User: The target is Snaclec 27 from Echis ocellatus.

Target sequence: DQECPPGWSSHEGHCYKVFSEYKTWVDAEQYCTEQENGGHLVSFHNREEVDFVVKLGYTILKADIVWIGLRDFWRECHWEWSNGAQLDYKGWSDEPNCFIVYTVGNKWLHRKCSSTQQFVCKSPA

Starting nanobody, numbered sequentially: QLQLVESGGGLVQAGGSMRLSCAASRNIEFILMGWHRQAPGKQRELVAKIVFELIGYADSVKGRFTISRDNTKNTVYLQMNSLKVEDTAVYYCAAYSPAPRRFYWGQGTQVTVSS

Computed backbone of the complex, before any changes:
């Protein structure tokens, strides 16, 4: 694409790349910053960006979930769904939680940051 | 740059209700948002948090406080019911944005609960 390095996809002034390696959240974030064009784990500014990234991840990886660039720095307060539904897993942990997005259906989940996942990097074009 | 402005604080009788608002200068749908409070002589503590479709509450307020978000107004709310004297504090709206990876804080709004 026009302003992105080879292997990176362009969307609205940013470049994105899906990585098939499994890394902890911290290692994935570090890996993104070390790319030649810089970067970070993906962040979102609007729903269109989410839709783009989710489709990219599904198209390239067929992966269920990928790390995104958000951590829960506030370990107080137990998470629950706003509609009252119980969370799918019961892993309340003393470790900070990190966030993932499901590449089918735009579902948001969190996992222990020490687990490993595939991931998406985002950099400015 | 993300700016946060709290409003809605004031004096209320114990057992009463109050709603705080936090207006943000840009889209907050994908940002970790929270309400913290600081009582005199105490450390700031998280009261409630929200991101995506997930919410969380401190045990001391669960069942009495409700956090919500209106994305069309870029505003987070804290509905406080059944207020107690120990809820007296300065309430701060806070955000963590992953781009540019920063914490942001509002100026705070005083809530005083009288017996």

Expert: All structures and outcomes here are computed, not measured in experiments.

User: What do the binder replacements F30L and K49M do?

Expert: F30 in CDR1 rests against target F44, H45, N46, R47, V50 and W108. K49 in CDR2 forms a salt bridge with target D72 and hydrogen-bonds to the backbone of W74, E76 and C77. The variant ranks far worse than the starting design, which remains the reference. No reliable pose emerges. Leucine probably covers too little surface, and methionine cannot supply lysine's polar bonds.

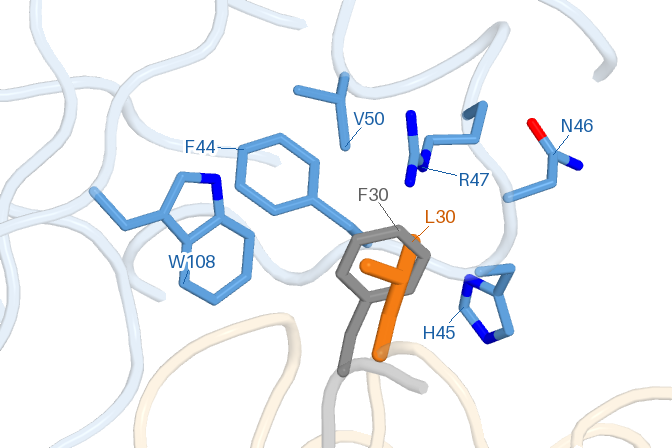
F30L beside target F44, R47 and W108, with the old side chain gray, the new one orange and target residues blue. Only one of the repeated predictions is pictured each time, with dashes for its possible hydrogen bonds; only those that persist from model to model count as bonds in the text.

User: What about M33W and G34V in CDR1?

Expert: Both original residues only graze target W74. This pair is predicted to weaken binding greatly. The variant has no dependable placement, so contacts cannot explain the result, though the added bulk may disturb the nanobody's own packing.

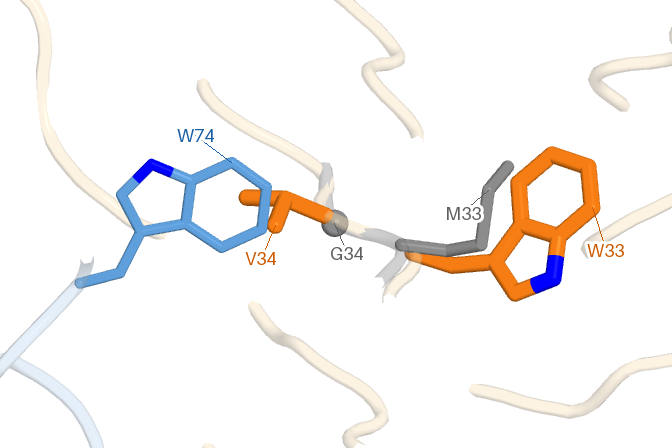
M33W and G34V near target W74, overlaid on the reference pose.

User: How do I31Y and F52D fare?

Expert: I31 in CDR1 has no lasting target contact, while F52 in CDR2 lies against target I68, L70, F99 and W108. The modelled interface deteriorates sharply. New contacts are uncertain, but a charged aspartate seems poorly suited to that hydrophobic patch.

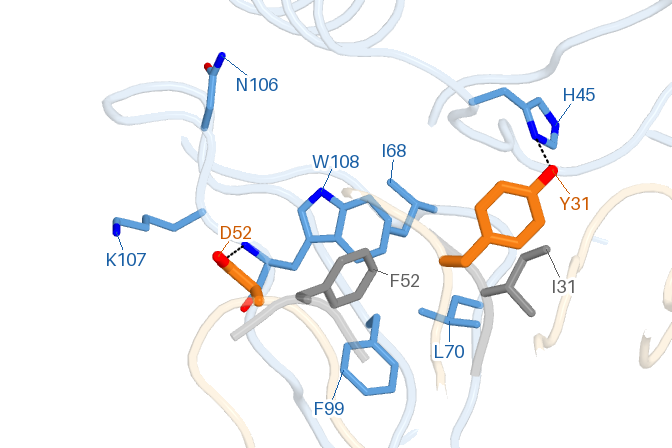
I31Y and F52D with target H45, I68, L70, F99 and W108.

User: And F52S with L54E?

Expert: F52 occupies that same patch, and its CDR2 neighbor L54 touches target W79, W81 and F99. The variant is predicted to bind far worse. It finds no convincing pose, plausibly because polar side chains replace the nonpolar ones covering the target's aromatic rings.

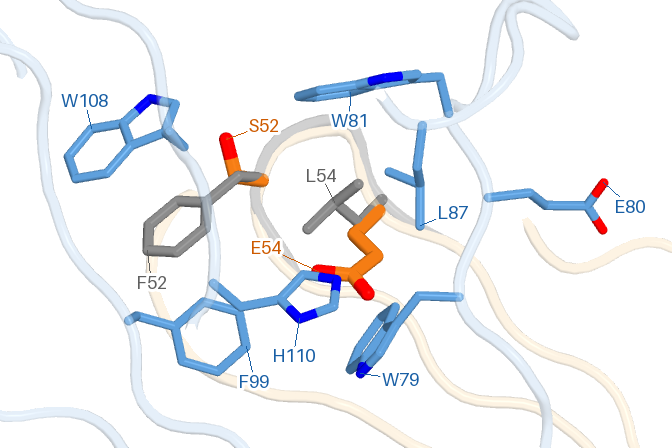
F52S and L54E overlaid on the reference pose, near target W79, W81, F99 and W108.

User: What if F52D comes with E53D?

Expert: Next to F52 and its hydrophobic contacts, binder E53 leans on target W81 and hydrogen-bonds through its backbone to S82. This combination ranks worse. Its placement is unresolved, and loss of the ring at 52 is again a possible cause.

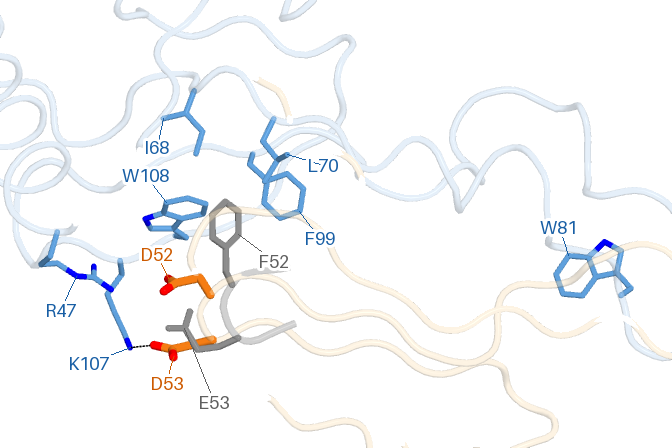
F52D and E53D among target R47, L70, W81, F99 and W108.

User: What happens with F52G and I55T?

Expert: F52 covers the patch around target F99, while I55 in CDR2 pairs its backbone with that of target E80 and touches S82. The replacements are predicted to destabilize the complex. No trustworthy pose remains. Glycine removes the side chain and may loosen the loop, though threonine could also contribute.

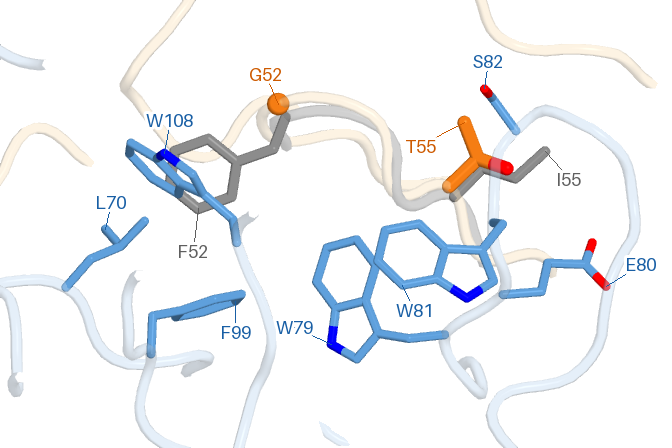
F52G and I55T near target E80, S82, F99 and W108.

User: How about K49M with F52M?

Expert: Binder K49 bridges to target D72, and F52 meets the hydrophobic patch. The variant is predicted to bind worse. Its contacts cannot be assigned. Methionine is nonpolar but offers neither a charge at 49 nor a ring at 52, and either loss could matter.

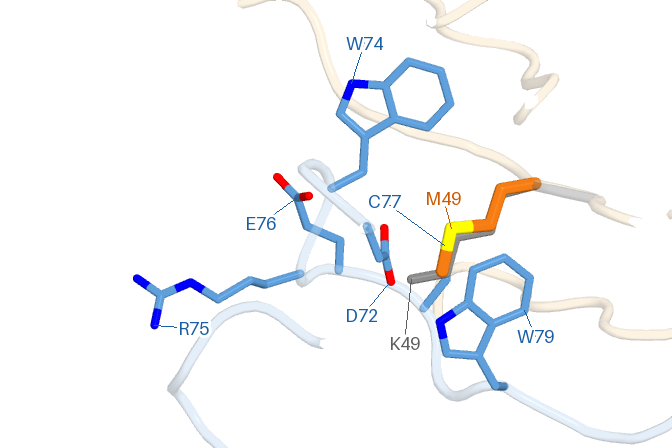
K49M overlaid on the reference pose, beside target D72, W74, E76 and C77.

User: What do A94W and R101S do in CDR3?

Expert: A94 touches target W74, and R101 forms a salt bridge with target E29 and a hydrogen bond with H40. The modelled interface deteriorates. No clear pose is found. Tryptophan may crowd the space alanine fits, while serine lacks arginine's reach and charge.

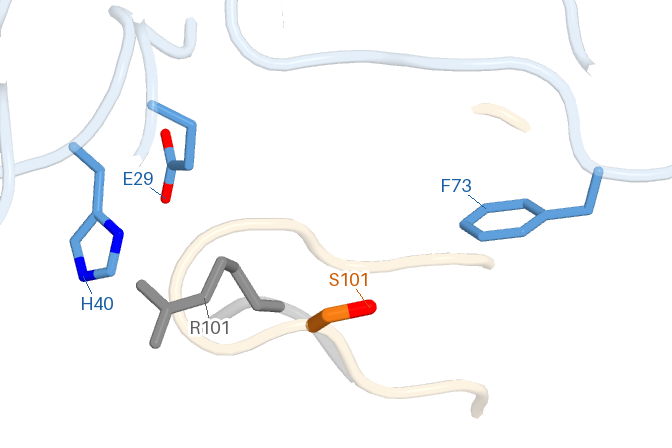
R101S with target E29, H40 and F73.

User: And L54W with I55R?

Expert: Binder L54 sits against target W79, W81 and F99, and I55 runs alongside target E80 and S82. This trial ranks far worse, so the starting design is still the reference. The pose is uncertain, but the larger side chains may disrupt the close fit that backbone pairing needs.

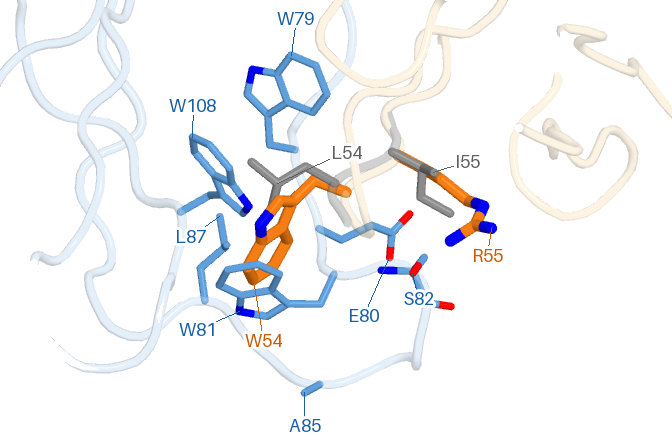
L54W and I55R overlaid on the reference pose, near target W79, E80, W81 and S82.

User: What about L54M with Y57M?

Expert: L54 contacts those same aromatic residues, while Y57 in CDR2 only brushes target C77, H78 and E80. The pair is predicted to strengthen binding and becomes the reference. M54 keeps leucine's partners and also reaches target L87 and H110, while M57 stays peripheral. A flexible, nonpolar chain may fit where charged glutamate and bulky tryptophan do not, although neither replacement is tested alone.

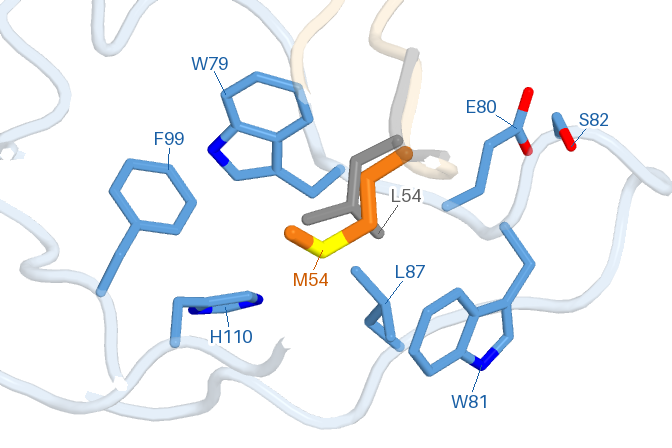
L54M among target W79, W81, L87, F99 and H110.

User: How do E53G and R101T compare with that?

Expert: The backbone of binder E53 hydrogen-bonds to target S82, and R101 engages target E29 and H40. The variant ranks worse and is dropped. G53 retains the backbone pairing but loses the other bond to S82. T101 trades arginine's partners for target F73, binder A99 gains target H40, and binder P98 leaves target S43. Lost polar bonds or a floppier CDR2 could be responsible.

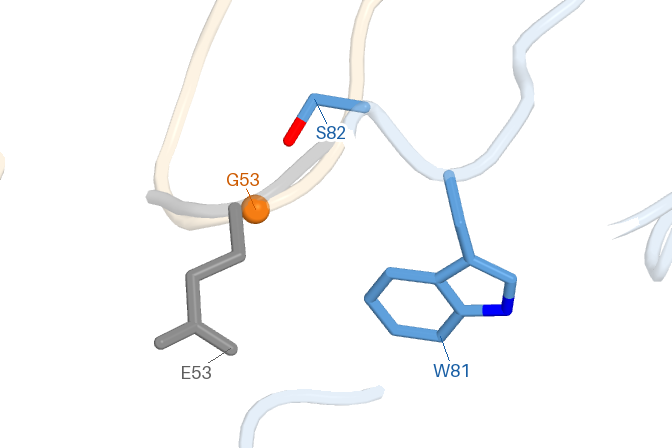
E53G beside target W81 and S82.

User: What follows from the binder replacements E29D and F103M?

Expert: Binder E29 in CDR1 forms a salt bridge with target R47, and F103 in CDR3 lies against target F73 and W74. These replacements are predicted to weaken binding and are not kept. D29 has no stable contact, M103 retains only W74, and binder F30 loses target R47, although K49 gains a bond to the backbone of target E76. Aspartate may be too short for the bridge, and methionine may cover the rings less well.

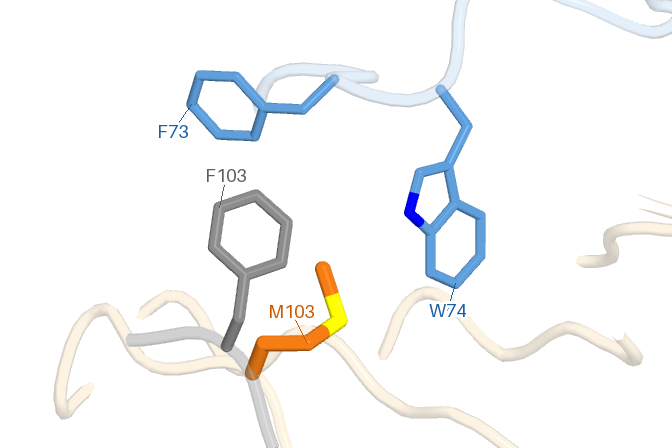
F103M with target F73 and W74.

User: And Y96I together with R101T?

Expert: Y96 in CDR3 touches target L70 and F73, while R101 bonds to target E29 and H40. The modelled interface improves, making this the reference. I96 contacts target F73 and W74, and T101 also meets F73. Binder L32 gains target L70, and binder A99 touches target H40 and pairs its backbone with G69, though F103 loses target W74.

Smaller side chains may let CDR3 settle closer. Since R101T also appears in a variant that ranks worse, its value may depend on the accompanying replacement, but the arginine salt bridge looks dispensable here.

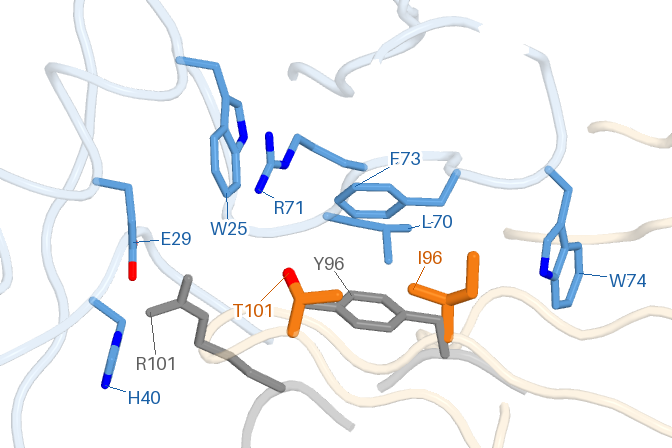
Y96I and R101T near target E29, H40, L70, F73 and W74.

User: What do N27P and F52Y do?

Expert: N27 in CDR1 hardly reaches target H45, and F52 rests on target I68, L70, F99 and W108. Together the replacements are predicted to stabilize the complex, and both enter the reference. P27 remains marginal. Y52 keeps W108, leaves the rest of that patch, touches target R47 and hydrogen-bonds to N106. A ring with a polar tip may suit this boundary, while proline may stiffen CDR1, so the credit cannot be divided.

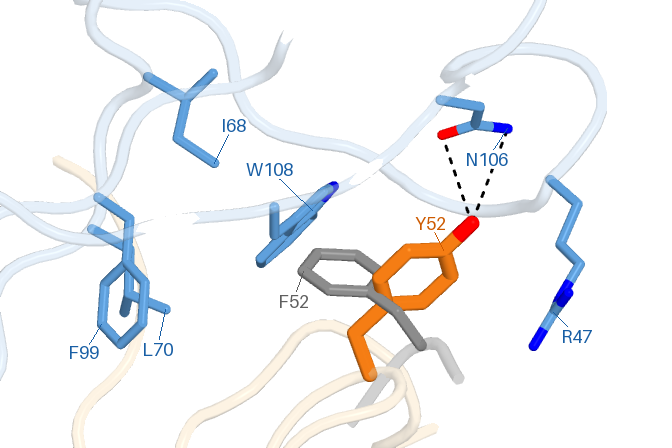
F52Y among target R47, L70, F99, N106 and W108.

User: How about Y52H with E53R?

Expert: Y52 meets target R47, N106 and W108, and binder E53 now forms salt bridges with target R47 and K107. The variant is predicted to bind worse, leaving the reference unchanged. H52 touches N106 and W108 without the hydrogen bond, and R53 keeps its backbone bonds to target S82 but makes no salt bridge. Binder V51 gains target W108, while K49 loses its bond to target E76. Histidine probably lacks the reach, and arginine brings positive charge toward positive neighbors.

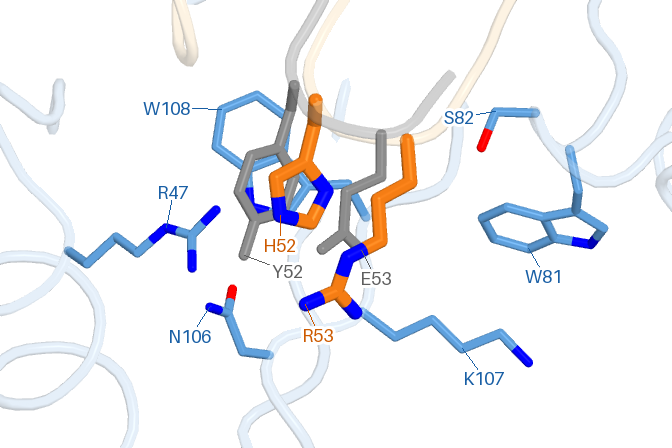
Y52H and E53R near target R47, S82, N106, K107 and W108.

User: What happens with F30R and I55K?

Expert: Binder F30 lies against target F44 through R47, V50 and W108, while I55 pairs with the backbone of target E80 and touches S82. This variant ranks far worse and is discarded. It cannot be placed reliably. Arginine may be repelled by target R47, and lysine may suit position 55 less than branched, nonpolar isoleucine.

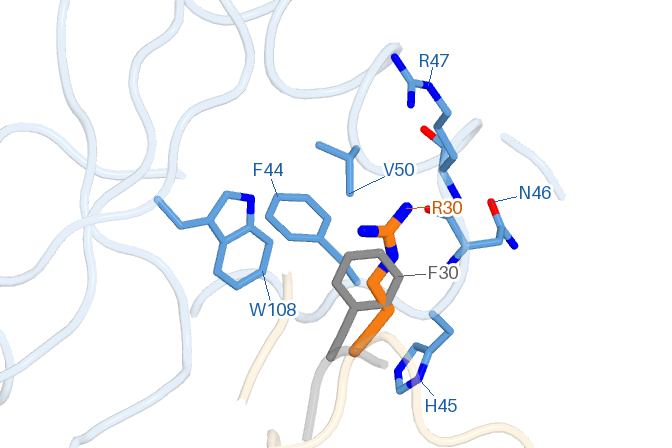
F30R beside target F44, H45, R47, V50 and W108.

User: Which design is best overall?

Expert: The one carrying N27P, F52Y, L54M, Y57M, Y96I and R101T ranks far better than the start, and its interface is modelled with confidence.

Final sequence: QLQLVESGGGLVQAGGSMRLSCAASRPIEFILMGWHRQAPGKQRELVAKIVYEMIGMADSVKGRFTISRDNTKNTVYLQMNSLKVEDTAVYYCAAISPAPTRFYWGQGTQVTVSS

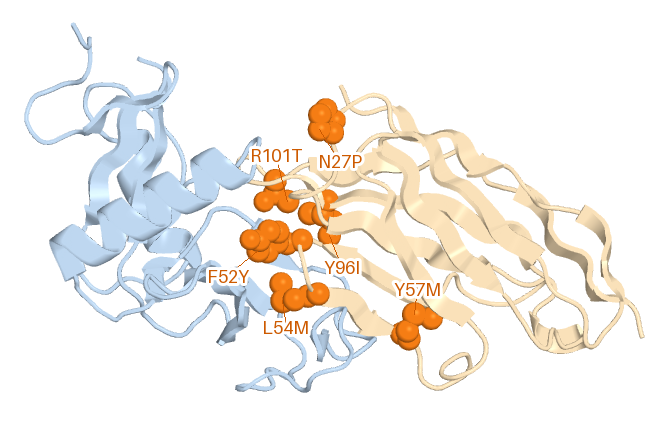
The final complex, with the target pale blue, the binder pale orange and side chains that differ from the start as orange spheres.

User: What does this target want from a binder?

Expert: The predictions favor nonpolar cover for its aromatic surface, bordered by matched charges. In CDR1, that means aromatic F30 against target F44 and W108, and glutamate at 29 to reach target R47. In CDR2, they favor K49 for target D72 and nearby backbone, an aromatic residue such as tyrosine at 52, acidic E53 facing target R47 and K107, flexible, nonpolar M54, and I55 paired with the backbone of target E80. In CDR3, compact I96 and T101 join aromatic F103 around target F73, with A99 bonded to target G69. Binder L32, H36 and L46 also cover target W74, though they are never varied.

The predictions disfavor extra bulk at binder positions 33, 34 and 94, loss of the rings at 30 or 52, a neutral residue at 49, glutamate or tryptophan at 54, and positive charge at 30, 53 or 55. Because every trial pairs replacements, each single-position preference remains an inference.